An exposed β-strand edge poses a particular chemical problem for a binder. Its backbone groups can trade hydrogen bonds with water for hydrogen bonds with another strand, but that exchange gains little unless the surrounding side chains also fit. Here such an edge, bordered by a helix and loops, belongs to a PASTA domain-containing protein from Nocardiaceae, and the sequence shown may be just one domain of it. All structures and binding outcomes below are computed, and none comes from an experiment.

Target sequence: MAGVVVAGAVSFGAAGVAQAGELIRVPNVTGMSVFGATERLSEAGFDNVIASSPDATGLVAGTTPRAGTLADEDTTVILLVPSD

The starting design is a 94-residue minibinder: PRHHHRRRVLIQVKGPSSADILRFIAENLPKKSRFQRVLGEADSLAENRRAARDFAASFGSRARLISVEQPSEDLVVIRVRIGPFDVTVRSMAN

Predicted structure:
């Protein structure tokens, strides 16, 4: 038998399942406009945002996940905006 | 794999009442999240049109794709009507 190649793996002890994504704290965007909140969330690493209303005069009343929550960077953040 | 070029994807939902809008978002969040990811990776208007058609189709016959426009090099705007809800999606380059 020609040539036996031994590949060494030294990283044992960590979980055997690789998990993509980083945990990021959801910033507090209460009181911002929808577009301002979207920009702030993108700066923190959350690029996927849903707003309950396109009303430009409405201000963000809260988010899901709530501000301060650790969430995966691909989490969709919902802006809670009063509408009428 | 490599770090993605991230696009900002904002979905805005207008409907009959705040309660109806929030219920609609909550019930369809997985579909919206998937759509946002697909748009974040789309490289052409044709890809954005395909994604918009597939998104609307996922809601069945009550959904109608209204338009897919690219007003600027860095912005695609998609409008879909789903029953009583108007959904506007903006995909913006970072």

The binder's first strand pairs with the target's backbone at Asp47, Val49 and Ala51, while its first helix lies against the target's Ile50, Ser52 and Ile78. Every replacement is made in the binder, and each variant is compared with the parent, the best design up to that point.

## Variant 1: position 94

Asparagine 94, the binder's last residue, is changed to glutamine. The asparagine only brushes the target's Ser42 and Asp47. The replacement is predicted to weaken binding, and the starting design remains the parent. No reliable complex emerges, and the old contacts do not explain why a slightly longer amide should matter.

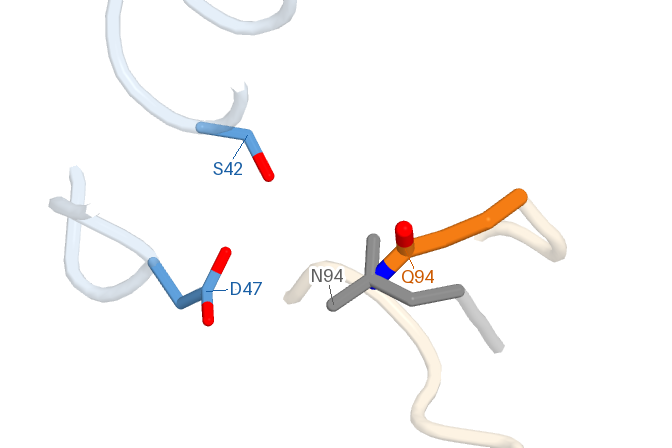
Asparagine 94 to glutamine near the target's Ser42 and Asp47, with the old side chain gray, the new one orange and target residues blue. Here and below, any dashes link polar atoms that lie close in one sampled model; only those that persist from model to model count as bonds in the text.

## Variant 2: position 18

In the first helix, serine 18 is changed to glutamine. The serine hydrogen-bonds to both the backbone and side chain of the target's Ser83. This variant is predicted to strengthen binding and becomes the parent. Gln18 bonds to the target's Ser52 instead, suggesting that its extra reach finds a useful partner closer to the paired strands.

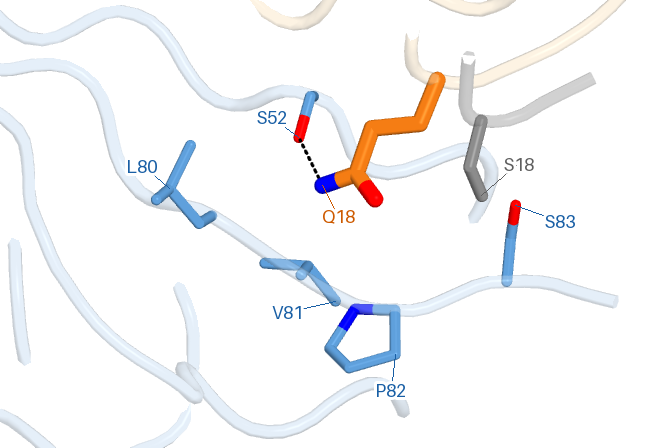
Serine 18 to glutamine, with the target's Ser52 and Leu80 through Ser83.

## Variant 3: position 13

The replacement is valine 13 to histidine, at a first-strand residue whose backbone bonds to the target's Ala51. Predicted binding weakens sharply, so the valine stays. The variant has no dependable bound arrangement. Histidine offers the same backbone groups, but it is bulkier, more polar and less inclined to form a strand, which may disturb the pairing.

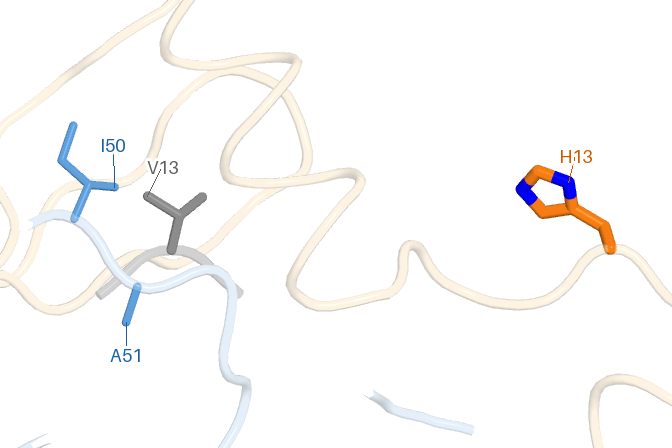
Valine 13 to histidine, overlaid on the earlier design's pose, with the target's Ile50 and Ala51.

## Variant 4: position 11

Isoleucine 11 is changed to methionine. Its backbone pairs with the target's Val49 and Ala51, and its side chain rests against the target's Ile50. The change is predicted to weaken binding greatly and is not kept. The binder cannot be placed with confidence. In this parent, exchanging a β-branched side chain for a flexible one may loosen the middle of the strand.

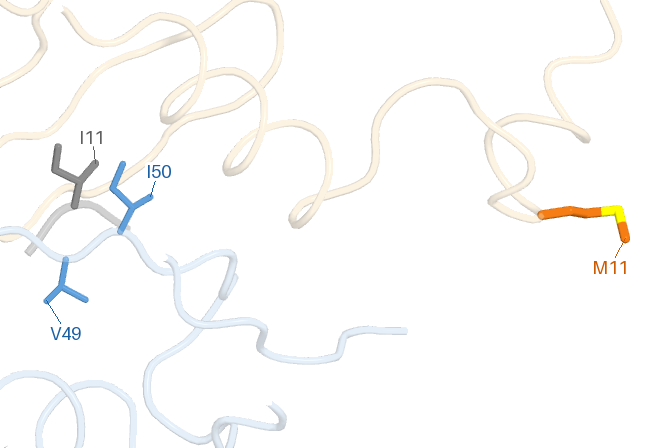
Isoleucine 11 to methionine, superimposed on the earlier design's pose, beside the target's Val49 and Ile50.

## Variant 5: position 10

Next is leucine 10 to valine. The leucine nestles among the target's Val34, Phe35 and Val49, where helix meets strand. A large loss of binding is predicted, and the parent stands. No trustworthy complex is found. Valine is also hydrophobic, but it is probably too short to fill this space.

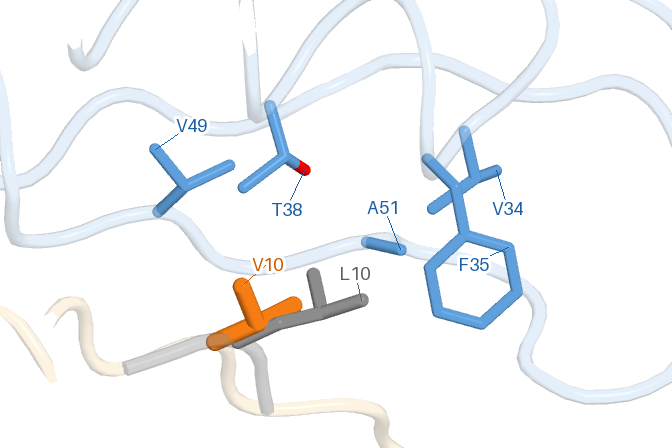
Leucine 10 to valine among the target's Val34, Phe35, Thr38, Val49 and Ala51.

## Variant 6: positions 11, 21, 36 and 94

This variant combines isoleucine 11 to methionine, isoleucine 21 to threonine, glutamine 36 to leucine and asparagine 94 to glutamine. In the parent, Ile11 pairs with the target strand and touches its Ile50, Ile21 meets the target's Ser52, Gln36 meets its Asn48, and Asn94 grazes its Ser42 and Asp47. Together the replacements are predicted to strengthen binding, and all four pass into the new parent.

Met11 and Thr21 preserve their predecessors' contacts. Leu36 adds the target's Ile50 to Asn48, and Gln94 hydrogen-bonds to the target's Ser42. The binder's Arg8 and Leu22 also gain contacts, with the target's Glu39 and Ser52 respectively. More hydrophobic cover for Ile50 is a plausible benefit, but no replacement can be credited individually. Met11 and Gln94 are each unfavorable when tried alone in earlier parents, so their effects appear to depend on context.

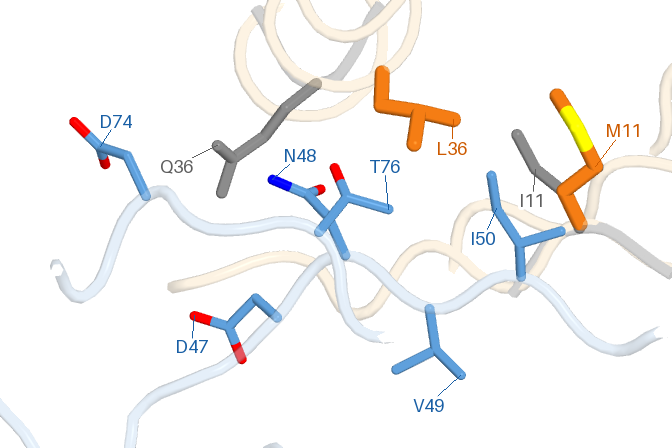
Isoleucine 11 to methionine and glutamine 36 to leucine, with the target's Asp47 through Ile50, Asp74 and Thr76.

## Variant 7: position 10

Leucine 10, still against the target's Val34, Phe35 and Val49, is changed to arginine. This is predicted to weaken binding severely, and leucine is retained. With no credible complex to inspect, the likely explanation is that a long, charged side chain fits this nonpolar patch poorly.

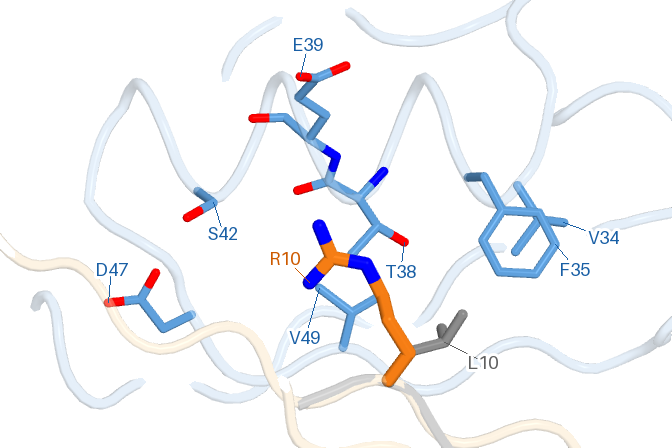
Leucine 10 to arginine, laid onto the earlier design's pose, with target residues including Val34, Phe35 and Val49.

## Variant 8: positions 11, 30, 37 and 90

The replacements are methionine 11 to tryptophan, proline 30 to glycine, arginine 37 to lysine and arginine 90 to leucine. Met11 pairs with the target strand and touches its Ile50, while Pro30 has no persistent partner. Arg37 skims the target's Asn48 and Asp74, and Arg90 lies against its Phe35.

The combination is predicted to bind much more weakly and is set aside. Its position on the target is uncertain. Tryptophan could crowd the paired strands, glycine could loosen the helix, or losing Arg90 could uncover the target's Phe35, but these possibilities cannot be separated.

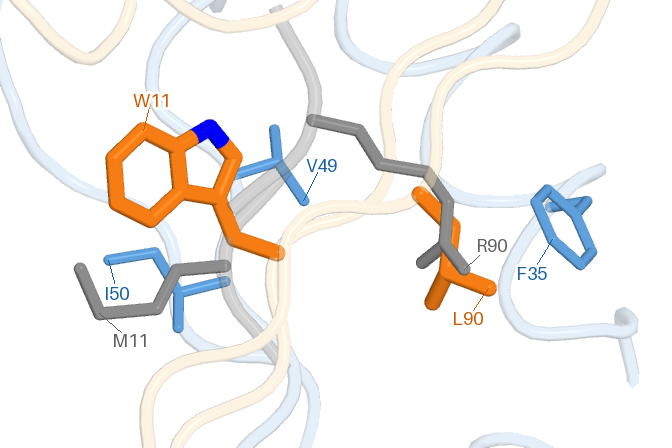
Methionine 11 to tryptophan and arginine 90 to leucine, with the target's Phe35, Val49 and Ile50.

## Variant 9: position 7

Arginine 7 is changed to leucine in a loop that makes glancing contact with the target's Asp47. The prediction is weaker binding, so Arg7 remains. Leu7 is just as peripheral, but the binder's Leu36 loses its contacts with the target's Asn48 and Ile50. Removing a positive charge near an acidic residue may shift how the binder sits.

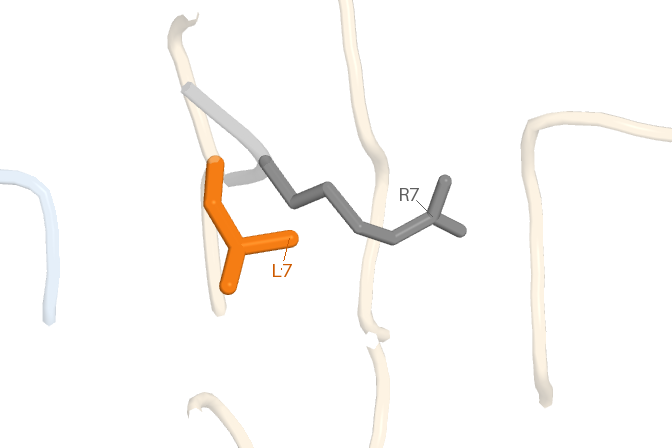
Arginine 7 to leucine, with the old binder laid onto the new pose and no target residue close enough to draw.

## Variant 10: position 10

Here the change is leucine 10 to methionine, again at the target's Val34, Phe35 and Val49. Binding is predicted to fall steeply, and the parent is unchanged. No convincing complex forms in the calculation. Since methionine is nonpolar and similar in size, leucine's branched shape seems to matter as well as its hydrophobicity.

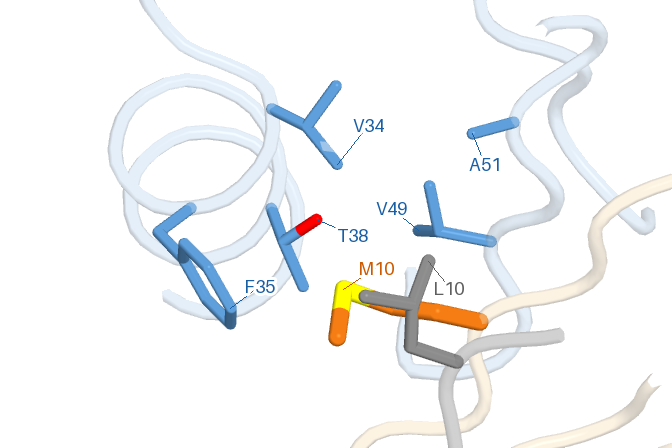
Leucine 10 to methionine, with the target's Val34, Phe35, Thr38, Val49 and Ala51.

## Variant 11: position 32

Lysine 32 is changed to methionine. This helix residue touches the target's Ile50 in the starting design but has no lasting contact in the current parent. The replacement is predicted to strengthen binding greatly, making this variant the new parent.

Met32 settles against the target's Ile50. The binder's Leu29 moves from that residue to the target's Thr76 and Ile78, and the binder's Arg6 gains a salt bridge to the target's Asp74. Methionine offers much of lysine's reach without a charge that needs water, so it probably covers Ile50 more readily and lets the helix seat better.

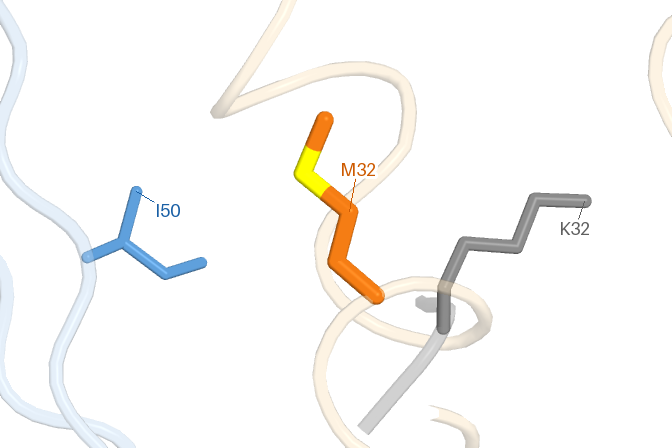
Lysine 32 to methionine beside the target's Ile50.

## Variant 12: positions 7, 12, 25 and 29

This variant joins arginine 7 to lysine, glutamine 12 to tyrosine, isoleucine 25 to valine and leucine 29 to phenylalanine. Arg7 brushes the target's Asp47, and Gln12 touches its Pro54. Ile25 covers the target's Ile50, Ser52 and Ile78, while Leu29 meets its Thr76 and Ile78. The set is predicted to weaken binding substantially, and none of it is carried forward.

Lys7 stays marginal. Tyr12 trades the target's Pro54 for its Val34, Phe35, Ala51 and Ala56, Phe29 adds the target's Ile50, and Val25 loses its Ser52. The binder's Arg6 gives up its bridge to the target's Asp74, and Leu36 leaves the target's Ile50. The aromatic rings may gain contacts at the expense of the overall fit, although no single replacement can be blamed.

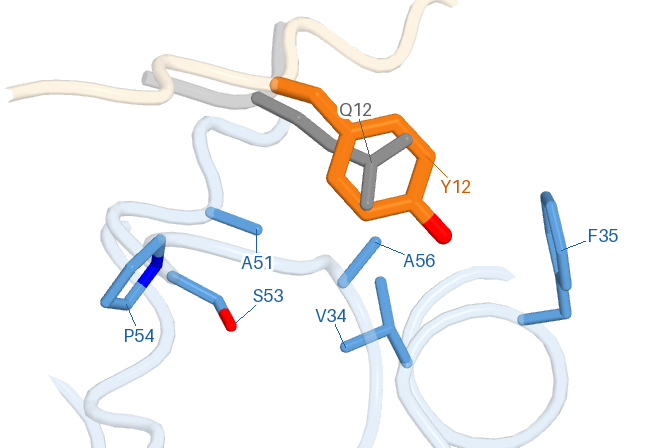
Glutamine 12 to tyrosine, with the target's Val34, Phe35, Ala51, Ser53, Pro54 and Ala56.

## Variant 13: position 12

Glutamine 12, which lies against the target's Pro54, is changed to valine. Predicted binding is about the same, and the parent keeps its glutamine. Val12 also touches Pro54, so the amide appears unnecessary for this contact.

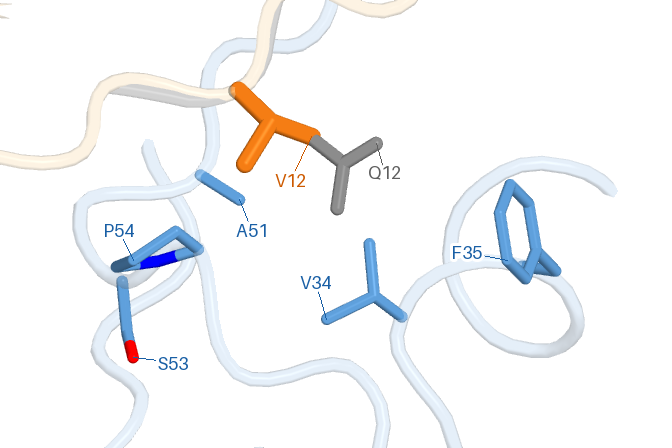
Glutamine 12 to valine near the target's Val34, Phe35, Ala51, Ser53 and Pro54.

## Variant 14: position 37

The replacement is arginine 37 to alanine, at a helix position that grazes the target's Asn48 and Asp74. It is predicted to leave binding essentially unchanged and is not adopted. Ala37 keeps only a faint contact with Asn48, suggesting that the arginine gains little from the nearby aspartate.

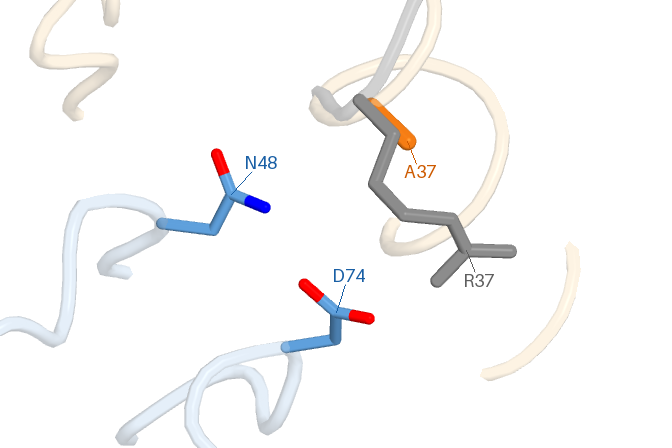
Arginine 37 to alanine, with the target's Asn48 and Asp74.

## Variant 15: position 14

Lysine 14, another neighbor of the target's Pro54, is changed to serine. No appreciable difference in binding is predicted, and Lys14 stays. Serine still reaches the proline, so the contact probably needs neither length nor charge.

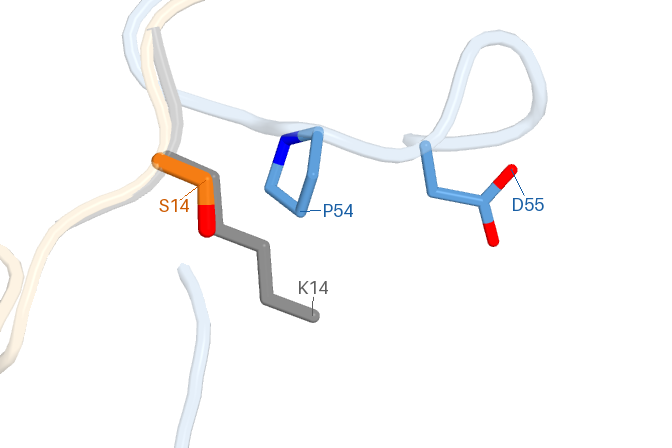
Lysine 14 to serine beside the target's Pro54 and Asp55.

## Variant 16: position 10

Leucine 10 is changed to aspartate at its contact with the target's Val34, Phe35 and Val49. The variant is predicted to weaken binding drastically and is discarded. It yields no reliable placement. A short carboxylate would probably underfill the patch and lose hydration without finding a compensating partner.

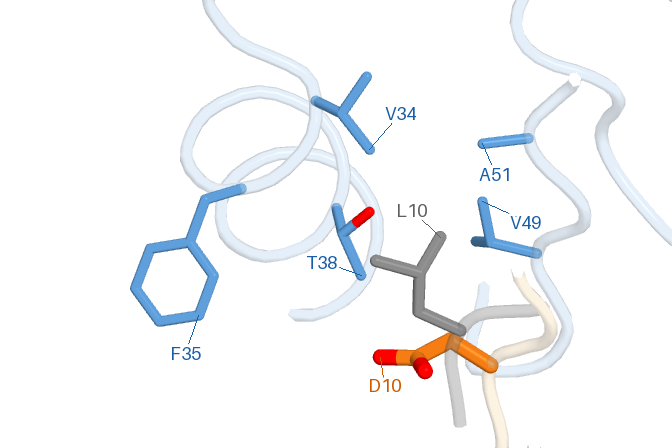
Leucine 10 to aspartate among the target's Val34, Phe35, Thr38, Val49 and Ala51.

## Variant 17: position 92

In the fourth strand, methionine 92 is changed to alanine. The methionine only skims the target's Thr38. Binding is predicted to hold roughly steady, and the parent is retained. Ala92 has no consistent target contact, which suggests that the original one contributes little.

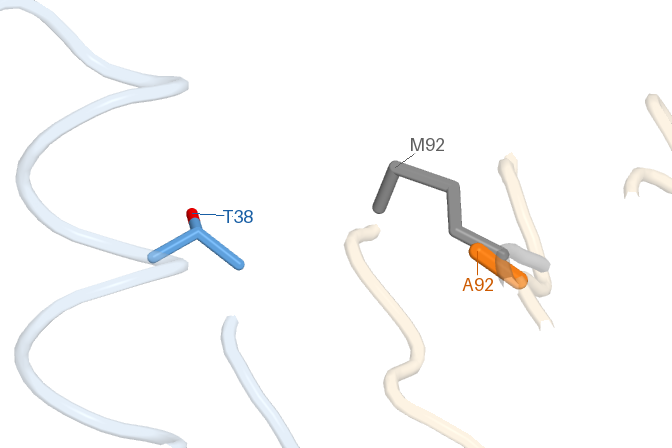
Methionine 92 to alanine near the target's Thr38.

## The resulting design and its site

The best design is variant 11, which carries Met11, Gln18, Thr21, Met32, Leu36 and Gln94. It is predicted to bind far more strongly than the starting design, with a confidently modelled interface.

Final sequence: PRHHHRRRVLMQVKGPSQADTLRFIAENLPKMSRFLRVLGEADSLAENRRAARDFAASFGSRARLISVEQPSEDLVVIRVRIGPFDVTVRSMAQ

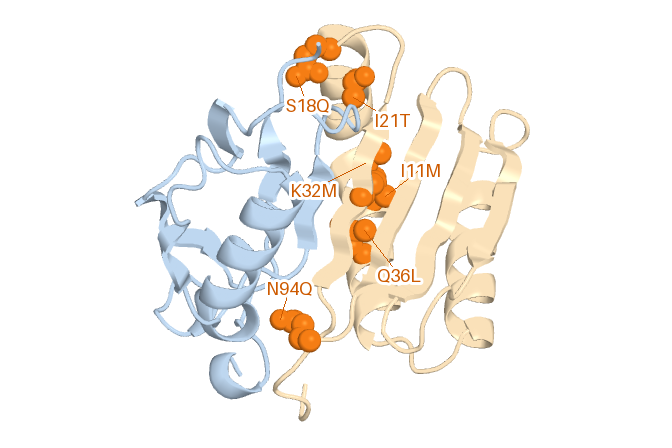
The whole final complex, with the target pale blue, the binder pale orange and side chains that differ from the start shown as orange spheres.

The predictions favor a binder strand whose residues 9, 11 and 13 pair with the target's Asp47, Val49 and Ala51. Valine suits position 13, whereas methionine at 11 is accepted only alongside other changes. Position 10 favors leucine against the target's Val34, Phe35 and Val49, with shorter, charged and unbranched alternatives all predicted to bind much more weakly.

Along the binder's helix, the predictions favor nonpolar side chains at 25, 29, 32 and 36 over the target's Ile50, Ile78 and their neighbors. The clearest evidence is for methionine over lysine at 32. Polar contacts border this surface: the binder's Arg6 bridges to the target's Asp47 and Asp74, Gln94 bonds to its Ser42 and Asp47, and Gln18 now reaches the backbone of its Val81. Binder positions 12, 14, 37 and 92 each tolerate the smaller residue tried. The changes to avoid, on these predictions, are replacing Leu10, putting histidine at 13, exchanging Arg7 for leucine, and adding bulk that disturbs the fit elsewhere.